# Side-chain replacements in a minibinder against a DUF1476 protein

The target was a DUF1476 domain-containing protein from Alphaproteobacteria: MSMNDREKAFEAKFAHDEEKRFRAVARRNKLLGYWAAEKLGLSGDAAESYAKDVVVADFVEAGDEDVIRKVLADFQAKGLDLTDRHIRLEIESLSAKVLAELE

The starting design was a 70-residue minibinder: MSPEERAARLLKILRGIGALPKVAPDNEEARRELESYIATAERIFAENPDEPLVRRARIIFEFLTPRPGQ

Here is the predicted structure of the unmutated complex.
């Protein structure tokens, strides 16, 4: 089975289930929120609240830019030496993990 | 109300739902405000079931308000 056939199968899996796709993105953003909360020194309820804020940040605008802007701004406010590139790489890693969970 | 205005209202509601549990869990005013946000969100969902941003908001709402016992 070629790599092209596998890519087409993934695209077909989400082609008619936009709700399933958006639910996967929301889960990824929650995981990203926990990752960012750890960098910010948050734990417990504070980390959960932060992850919820990250999930909400992607509500209106398509793509990841609102989420990246929020997390980057929070890193900068805390004085962390973490960049938008670090955030984008984590998004890619978490996206792969969430897709693997969906079978 | 336009879909854009409804989306802006939903965004405010979703932010409120996400924020209120962390203010003070035993705060009666915050609890009532949270209940008001939830009721308003559910009304919007029922009145606009096919609007794409409303469907998206409902998915986010589920992440913010986990099922009982979770």
């Amino acid at each position: 089975m070629s790599m092209n056939d596998r890519e087409k199968a993934f695209e077909a899996k989400f082609a008619h289930d936009e709700e399933k796709r958006f639910r996967a993105v929301a889960r990824r953003n929650k995981l990203l929120g926990y990752w960012a909360a750890e960098k910010l020194g948050l734990s417990g309820d504070a980390a959960e609240s932060y992850a919820k804020d990250v999930v909400v940040a992607d509500f209106v605008e398509a793509g990841d830019e609102d989420v990246i802007r929020k997390v980057l701004a929070d890193f900068q406010a805390k004085g962390l030496d973490l960049t938008d590139r670090h955030i984008r790489l984590e998004i890619e890693s978490l996206s792969a993990k969430v897709l693997a969970e969906l079978e | 109300m336009s879909p854009e205005e409804r989306a802006a209202r939903l965004l405010k509601i979703l932010r409120g739902i996400g924020a209120l549990p962390k203010v003070a869990p035993d705060n009666e005013e915050a609890r009532r405000e949270l209940e008001s946000y939830i009721a308003t969100a559910e009304r919007i969902f029922a009145e606009n079931p096919d609007e794409p941003l409303v469907r998206r908001a409902r998915i986010i709402f589920e992440f913010l308000t986990p099922r009982p016992g979770q």

The site combined a hydrophobic patch (target Phe22, Ala26, Val55, Val56 and the loop residue Phe59) with charged helical residues, including Glu19, Arg23, Lys52 and Asp53. The binder met it with helices 1 and 3. All structures and changes in binding were computed, and none was measured in the laboratory. Each trial began from the best design so far, called the working design, and was compared with it.

## Trial 1: Gly18Thr + Pro52Arg + Ala57Gly

With these replacements, the binder was predicted to rank above the starting design. In helix 1, Gly18 had only grazed the target, whereas threonine rested against target Lys52 and hydrogen-bonded to Asp53. In helix 3, Arg52 reached target Glu18, where proline had made no lasting contact, while Gly57 gave up most of alanine's contact with target Phe59. The new contacts may have outweighed that loss, although no replacement could be credited individually. All three entered the working design.

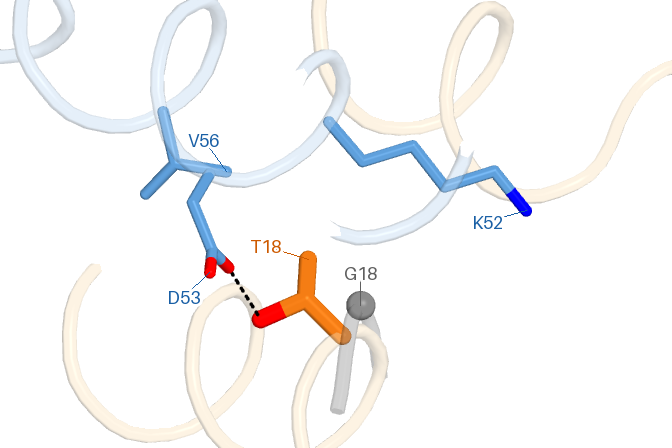
Gly18Thr is shown near target Lys52, Asp53 and Val56, with the old residue gray, the new side chain orange and target residues blue. Each close-up shows one of several predicted models, with close polar atoms joined by dashes; a bond that most other predictions lack is treated as absent in the text.

## Trial 2: Lys22Phe + Ile59Leu

This pair was likely a major setback. Lys22 in helix 1 had formed a salt bridge with target Asp45 in the working design, and Ile59 in helix 3 had lain against target Glu19, Phe22 and Arg23. Phenylalanine removes the charge, and leucine moves the side-chain branch outward. The variant could not be placed reliably on the target, and either change might have been responsible.

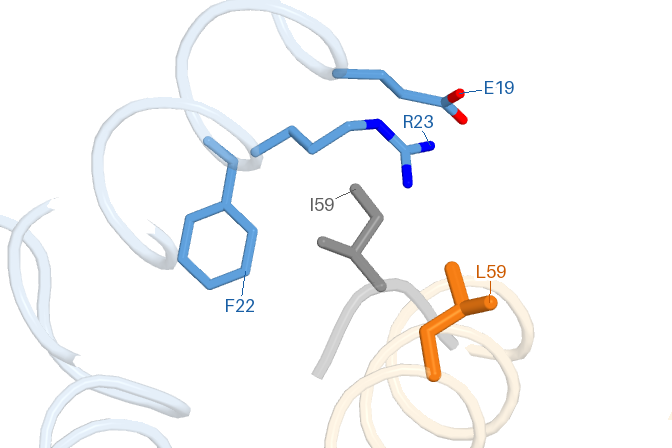
Ile59Leu is overlaid on the earlier pose beside target Glu19, Phe22 and Arg23.

## Trial 3: Thr18Trp

In the Thr18Trp variant, predicted recognition of the target was far poorer. No dependable binding arrangement emerged. Tryptophan removed the hydroxyl suited to target Asp53, and its indole ring was probably too large for the space beside target Lys52. Threonine was retained.

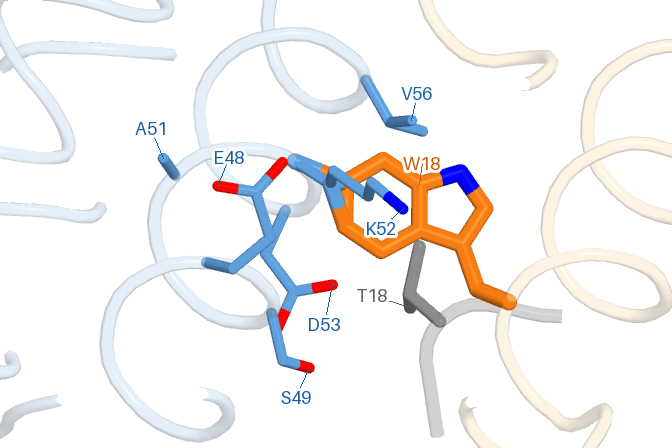
Thr18Trp is shown among target Ser49, Lys52, Asp53 and Val56.

## Trial 4: Leu10Met + Leu14Glu + Arg55Asn

Under these replacements, modelled binding was much worse. Both helix 1 leucines had contacted target Phe59, with Leu14 also covering Val56, while Arg55 in helix 3 had paired with target Glu19. The variant's position on the target was uncertain. A carboxylate against a hydrophobic patch was a plausible cause, but so was the loss of arginine's charge.

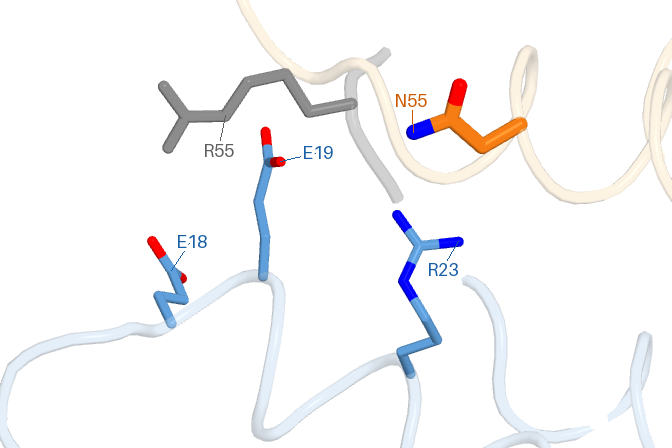
Arg55Asn is superimposed on the earlier pose near target Glu18, Glu19 and Arg23.

## Trial 5: Ile59Val

After Ile59Val, predicted affinity held. Valine, also β-branched but one carbon shorter, still met target Glu19, Phe22 and Arg23. Binder Arg52 lost contact with target Glu18, and binder Phe63 with target Arg23, at no evident cost. Isoleucine's extra carbon appeared dispensable, but without a gain the working design stayed as it was.

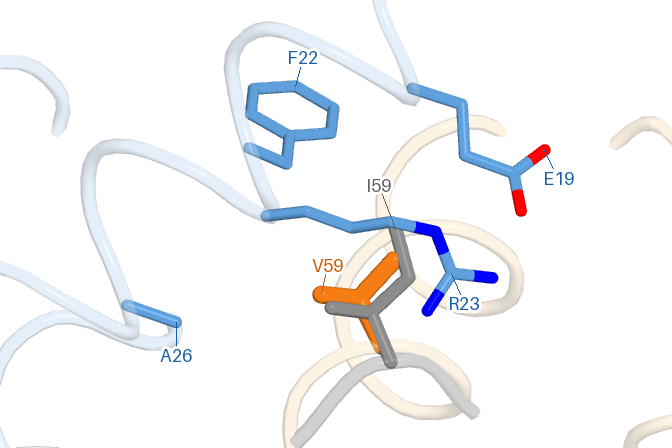
Ile59Val is shown with target Glu19, Phe22, Arg23 and Ala26.

## Trial 6: Arg55Asn + Ile59Arg + Leu64His

With these helix 3 replacements applied, predicted binding was greatly reduced. No well-defined complex was obtained. Asn55 could not reproduce the salt bridge to target Glu19, Arg59 would bring a positive charge near target Arg23, and His64 would put a polar ring where leucine had covered target Lys52 and Val56. Any of these might have contributed.

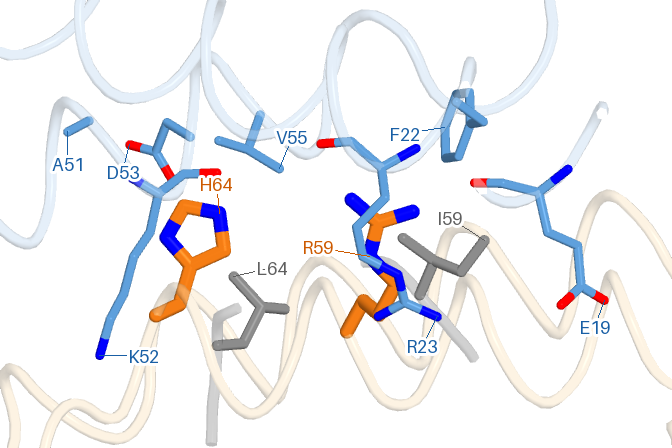
Ile59Arg and Leu64His are laid onto the earlier pose near target Glu19, Phe22, Arg23, Lys52 and Val55.

## Trial 7: Leu53Phe

With Leu53Phe, the binder likely ranked alongside the working design. Leucine in helix 3 had only brushed target Phe59 and Val60, whereas the larger ring settled against both. Binder Lys22 also gained contact with target Ser49 and a salt bridge to Asp53. These additions brought no clear predicted benefit, and leucine was kept.

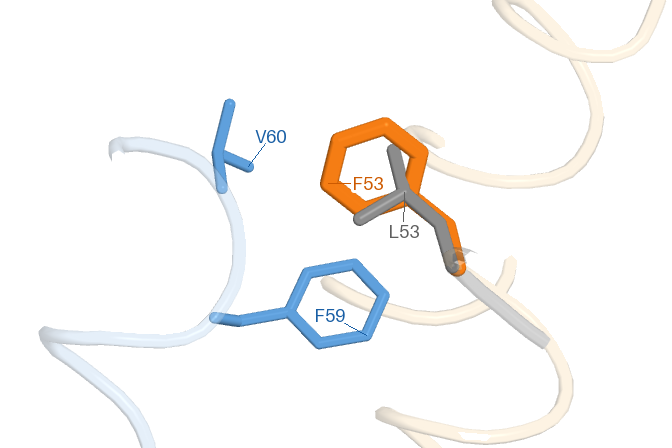
Leu53Phe is shown beside target Phe59 and Val60.

## Trial 8: Arg52Tyr

Arg52Tyr was likely neutral. Tyrosine largely lost arginine's contact with target Glu18. Elsewhere, binder Thr18 gained a backbone hydrogen bond with target Ser49, and binder Arg56 exchanged a hydrogen bond to the backbone of target Val60 for one to that of Asp58. A positive charge at position 52 thus seemed unnecessary, although arginine stayed.

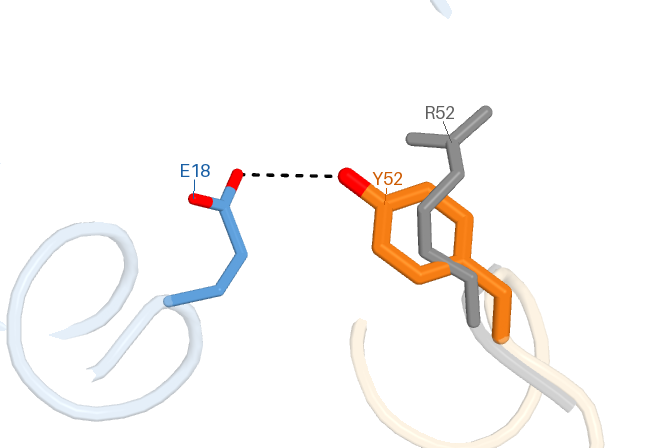
Arg52Tyr is shown next to target Glu18.

## Trial 9: Leu11Ile + Thr18Asp

In this variant, computed recognition of the target was much poorer. In helix 1, Ile11 kept leucine's contact with target Phe59 and added Val60. Asp18 hydrogen-bonded to target Ser49 and formed a salt bridge with Lys52, but lost the bond to Asp53. Binder Ile60 and Phe63 lost contact with target Val56 and Arg23, respectively. Repulsion between the neighboring aspartates may have outweighed the new salt bridge, though a cost from Ile11 could not be excluded.

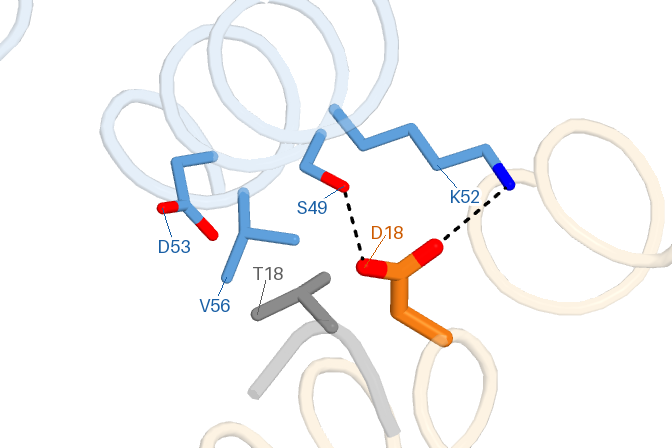
Thr18Asp is shown with target Ser49, Lys52, Asp53 and Val56.

## Trial 10: Ile59Tyr + Phe63Leu

Under this pair, predicted binding was worse. Tyr59 kept target Phe22 and Arg23 but traded Glu19 for Ala26. Further along helix 3, Phe63 had spanned target Arg23, Ala26, Arg27 and Lys30, whereas leucine reached only Ala26. Binder Glu62 also lost its salt bridge to target Arg23, and binder Ile60 its contact with target Val56. A broad ring may suit the aliphatic stems of those basic residues, but the bulkier Tyr59 could also have disturbed the fit.

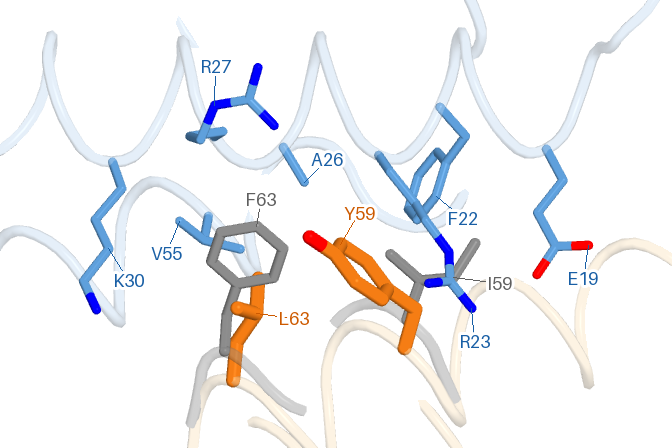
Phe63Leu and Ile59Tyr are shown against target Glu19, Phe22, Arg23, Ala26, Arg27 and Lys30.

## Trial 11: Leu14Arg + Arg56Ile

As a result of these replacements, predicted affinity fell sharply. The model found no convincing placement for the binder. Arg14 would bring charge against target Val56 and Phe59. In helix 3, Arg56 had lain along target Phe22 and Phe59 and hydrogen-bonded to the backbone of Phe59 and Val60, bonds that an isoleucine side chain cannot make. Either change could explain the decline.

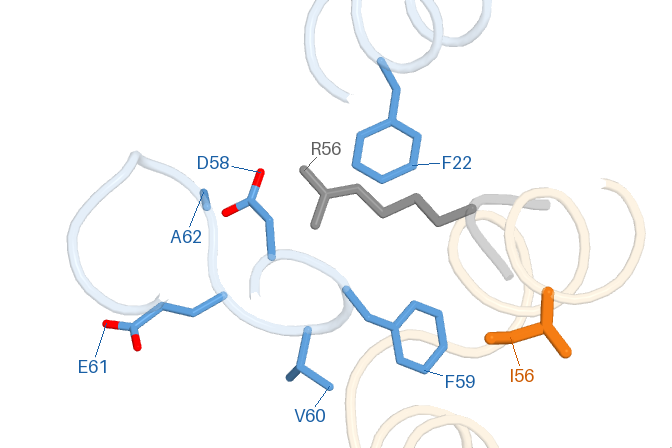
Arg56Ile is overlaid on the earlier pose near target Phe22, Asp58, Phe59 and Val60.

## Trial 12: Leu11Tyr + Arg52Lys + Ile60Trp

With these replacements applied, binding was expected to be severely reduced. The complex was again poorly defined. Ile60 in helix 3 had sat among target Phe22, Val55, Val56 and Phe59, where tryptophan might not fit, and Tyr11 added bulk beside target Phe59. Lys52 seemed the least likely cause, since that position had tolerated tyrosine.

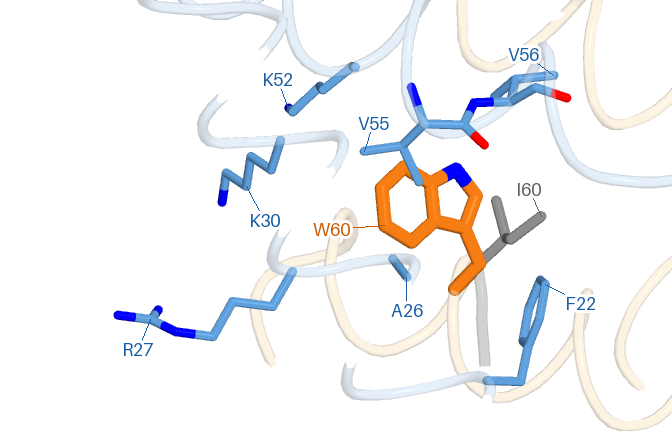
Ile60Trp is superimposed on the earlier pose among target Phe22, Ala26, Val55 and Val56.

## Trial 13: Arg56Ser + Ile60Phe

With this pair, the binder likely ranked far below the working design. Its orientation on the target could not be established. Serine was probably too short to cover target Phe22 and reach the loop backbone, while phenylalanine may have crowded the hydrophobic patch. The two effects could not be separated.

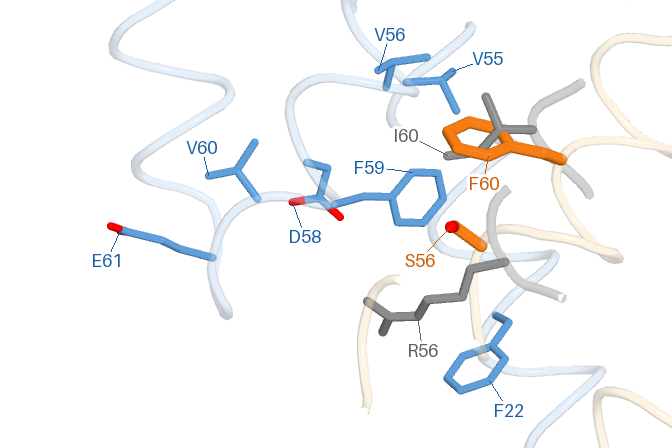
Ile60Phe and Arg56Ser are shown near target Phe22, Val55, Val56 and Phe59.

## Trial 14: Pro21Gln + Leu64Val

This pair was likely an improvement. Pro21 in helix 1 had made no stable contact, whereas glutamine hydrogen-bonded to target Lys52. Val64 kept leucine's backbone hydrogen bond and side-chain contact with that lysine but shifted from target Val56 to Val55. Binder Lys22 gained contact with target Ser49 and a salt bridge to Asp53, and binder Phe63 a backbone hydrogen bond with target Lys30. The pair may have seated this edge of the interface better, and both entered the working design.

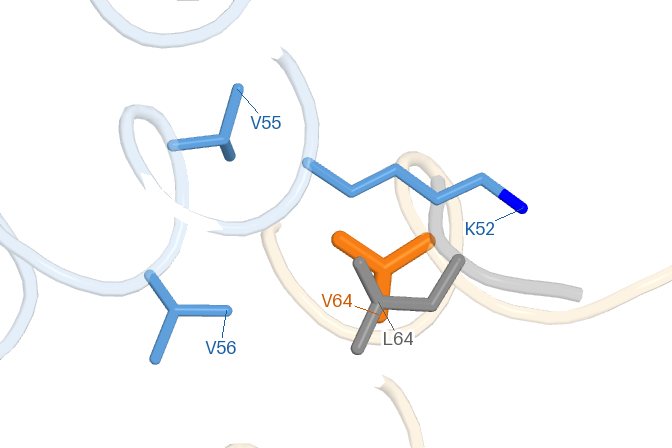
Leu64Val is shown beside target Lys52, Val55 and Val56.

## Trial 15: Arg56Lys

In the Arg56Lys variant, predicted recognition of the target was better. Lysine preserved the contacts with target Phe22 and Phe59 and the hydrogen bond to the Phe59 backbone, and added one to the Asp58 backbone. Binder Arg52 gained contact with target Phe22, Leu53 with target Phe59, and Arg55 a salt bridge to target Glu18, although binder Ile60 lost target Phe22. The compact amino group may have fitted the loop carbonyls better than guanidinium did. Lys56 was carried forward.

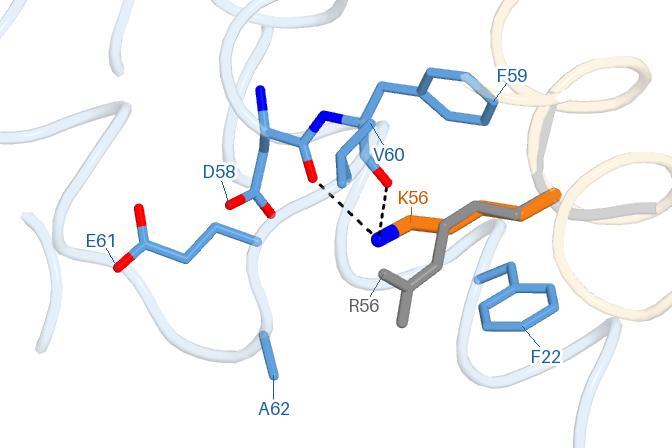
Arg56Lys is shown with target Phe22, Asp58, Phe59 and Val60.

## Trial 16: Ala7Tyr + Arg55Met + Ile60Leu

Under these replacements, modelled binding was worse. In helix 1, Tyr7 turned alanine's marginal contact with target Phe59 into a firm one and hydrogen-bonded to the target Asp58 backbone. Met55 lay against target Glu18, Glu19 and Phe22 but lost the salt bridge. Leu60 made only glancing contacts, where isoleucine had engaged target Val55, Val56 and Phe59. Binder Leu10, Leu53 and Lys56 also lost their packing against target Phe59, suggesting that the combination loosened the center of the interface.

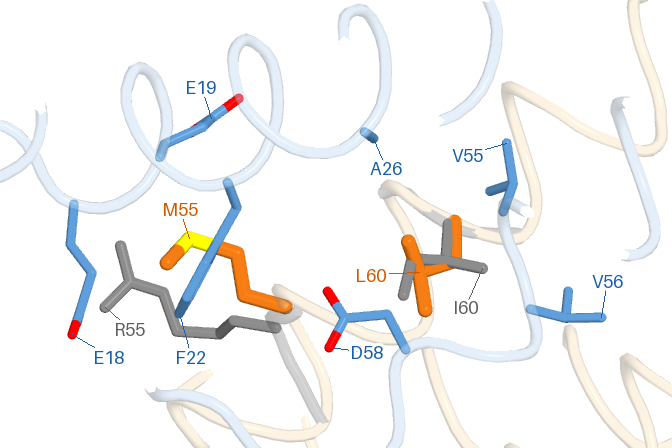
Arg55Met and Ile60Leu are shown near target Glu18, Glu19, Phe22, Val55 and Val56.

## Trial 17: Leu53Lys + Ile59Val

With this pair, predicted affinity held. Lys53 kept leucine's contact with target Phe59 and added hydrogen bonds to the backbone of Phe59 and Val60. Val59 retained target Phe22 and Arg23 but lost Glu19. Both positions appeared tolerant of these changes, and neither was adopted.

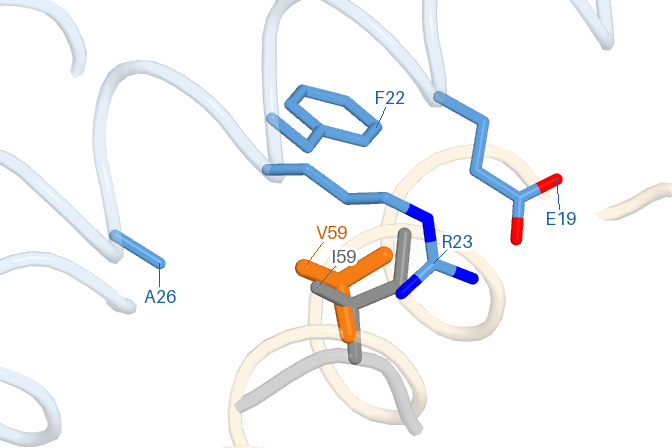
Ile59Val is shown beside target Glu19, Phe22, Arg23 and Ala26.

## Trial 18: Leu53Phe

With Leu53Phe applied to the current working design, predicted binding was maintained. The ring kept target Phe59 and added Val60. Binder Phe63 gained contact with target Arg23, while binder Ile59 lost target Glu19. As in trial 7, extra contact with the loop offered no apparent advantage, and leucine remained.

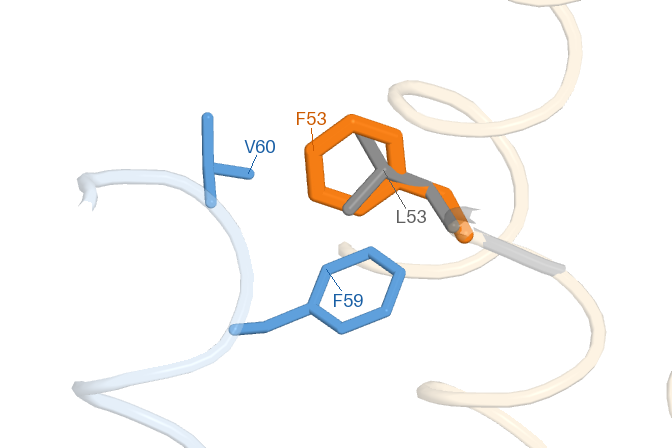
Leu53Phe is shown against the target loop residues Phe59 and Val60.

## The final design

The best design came from trial 15 and carried Gly18Thr + Pro21Gln + Pro52Arg + Arg56Lys + Ala57Gly + Leu64Val. It was predicted to bind far better than the starting design, with a confidently modelled interface.

Its sequence was: MSPEERAARLLKILRGITALQKVAPDNEEARRELESYIATAERIFAENPDERLVRKGRIIFEFVTPRPGQ

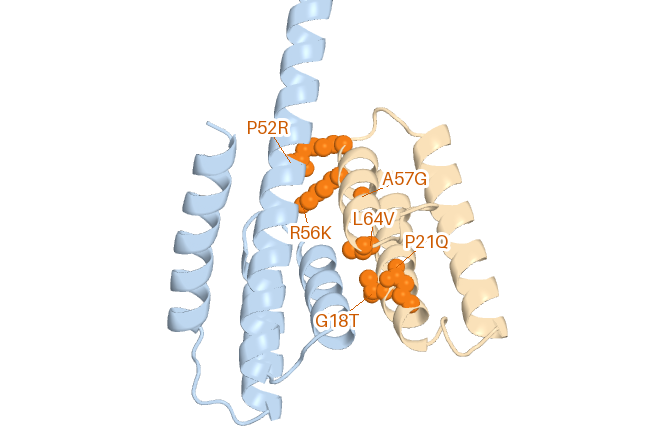
The final complex is shown with the target pale blue, the binder pale orange and the side chains that differ from the start as orange spheres.

## What the target wants from a binder

The predictions favored aliphatic side chains around target Phe59 and the neighboring valines, supplied by binder Leu10, Leu11, Leu14 and Ile60. Lysine was preferred at position 56, where it lay along target Phe22 and Phe59 and bonded to the loop backbone. Isoleucine or valine served at position 59, and Phe63 covered target Ala26 and Arg27.

Around this center, the best design placed small, neutral Thr18, together with Gln21, Lys22 and Val64, against the target helix bearing Lys52 and Asp53. Binder Arg55, Arg58 and Glu62 paired with target Glu18, Glu19 and Arg23, respectively. Positions 52 and 53 accepted varied side chains without predicted gain.

The clearest feature to avoid was a bulky ring at position 18. The predictions also disfavored variants with aspartate at 18, charge at 14, a short side chain at 56, aromatic residues or leucine at 60, a smaller residue at 63, or no positive charge at 22 or 55. Those replacements were tested only in combination, so their individual costs remained inferences.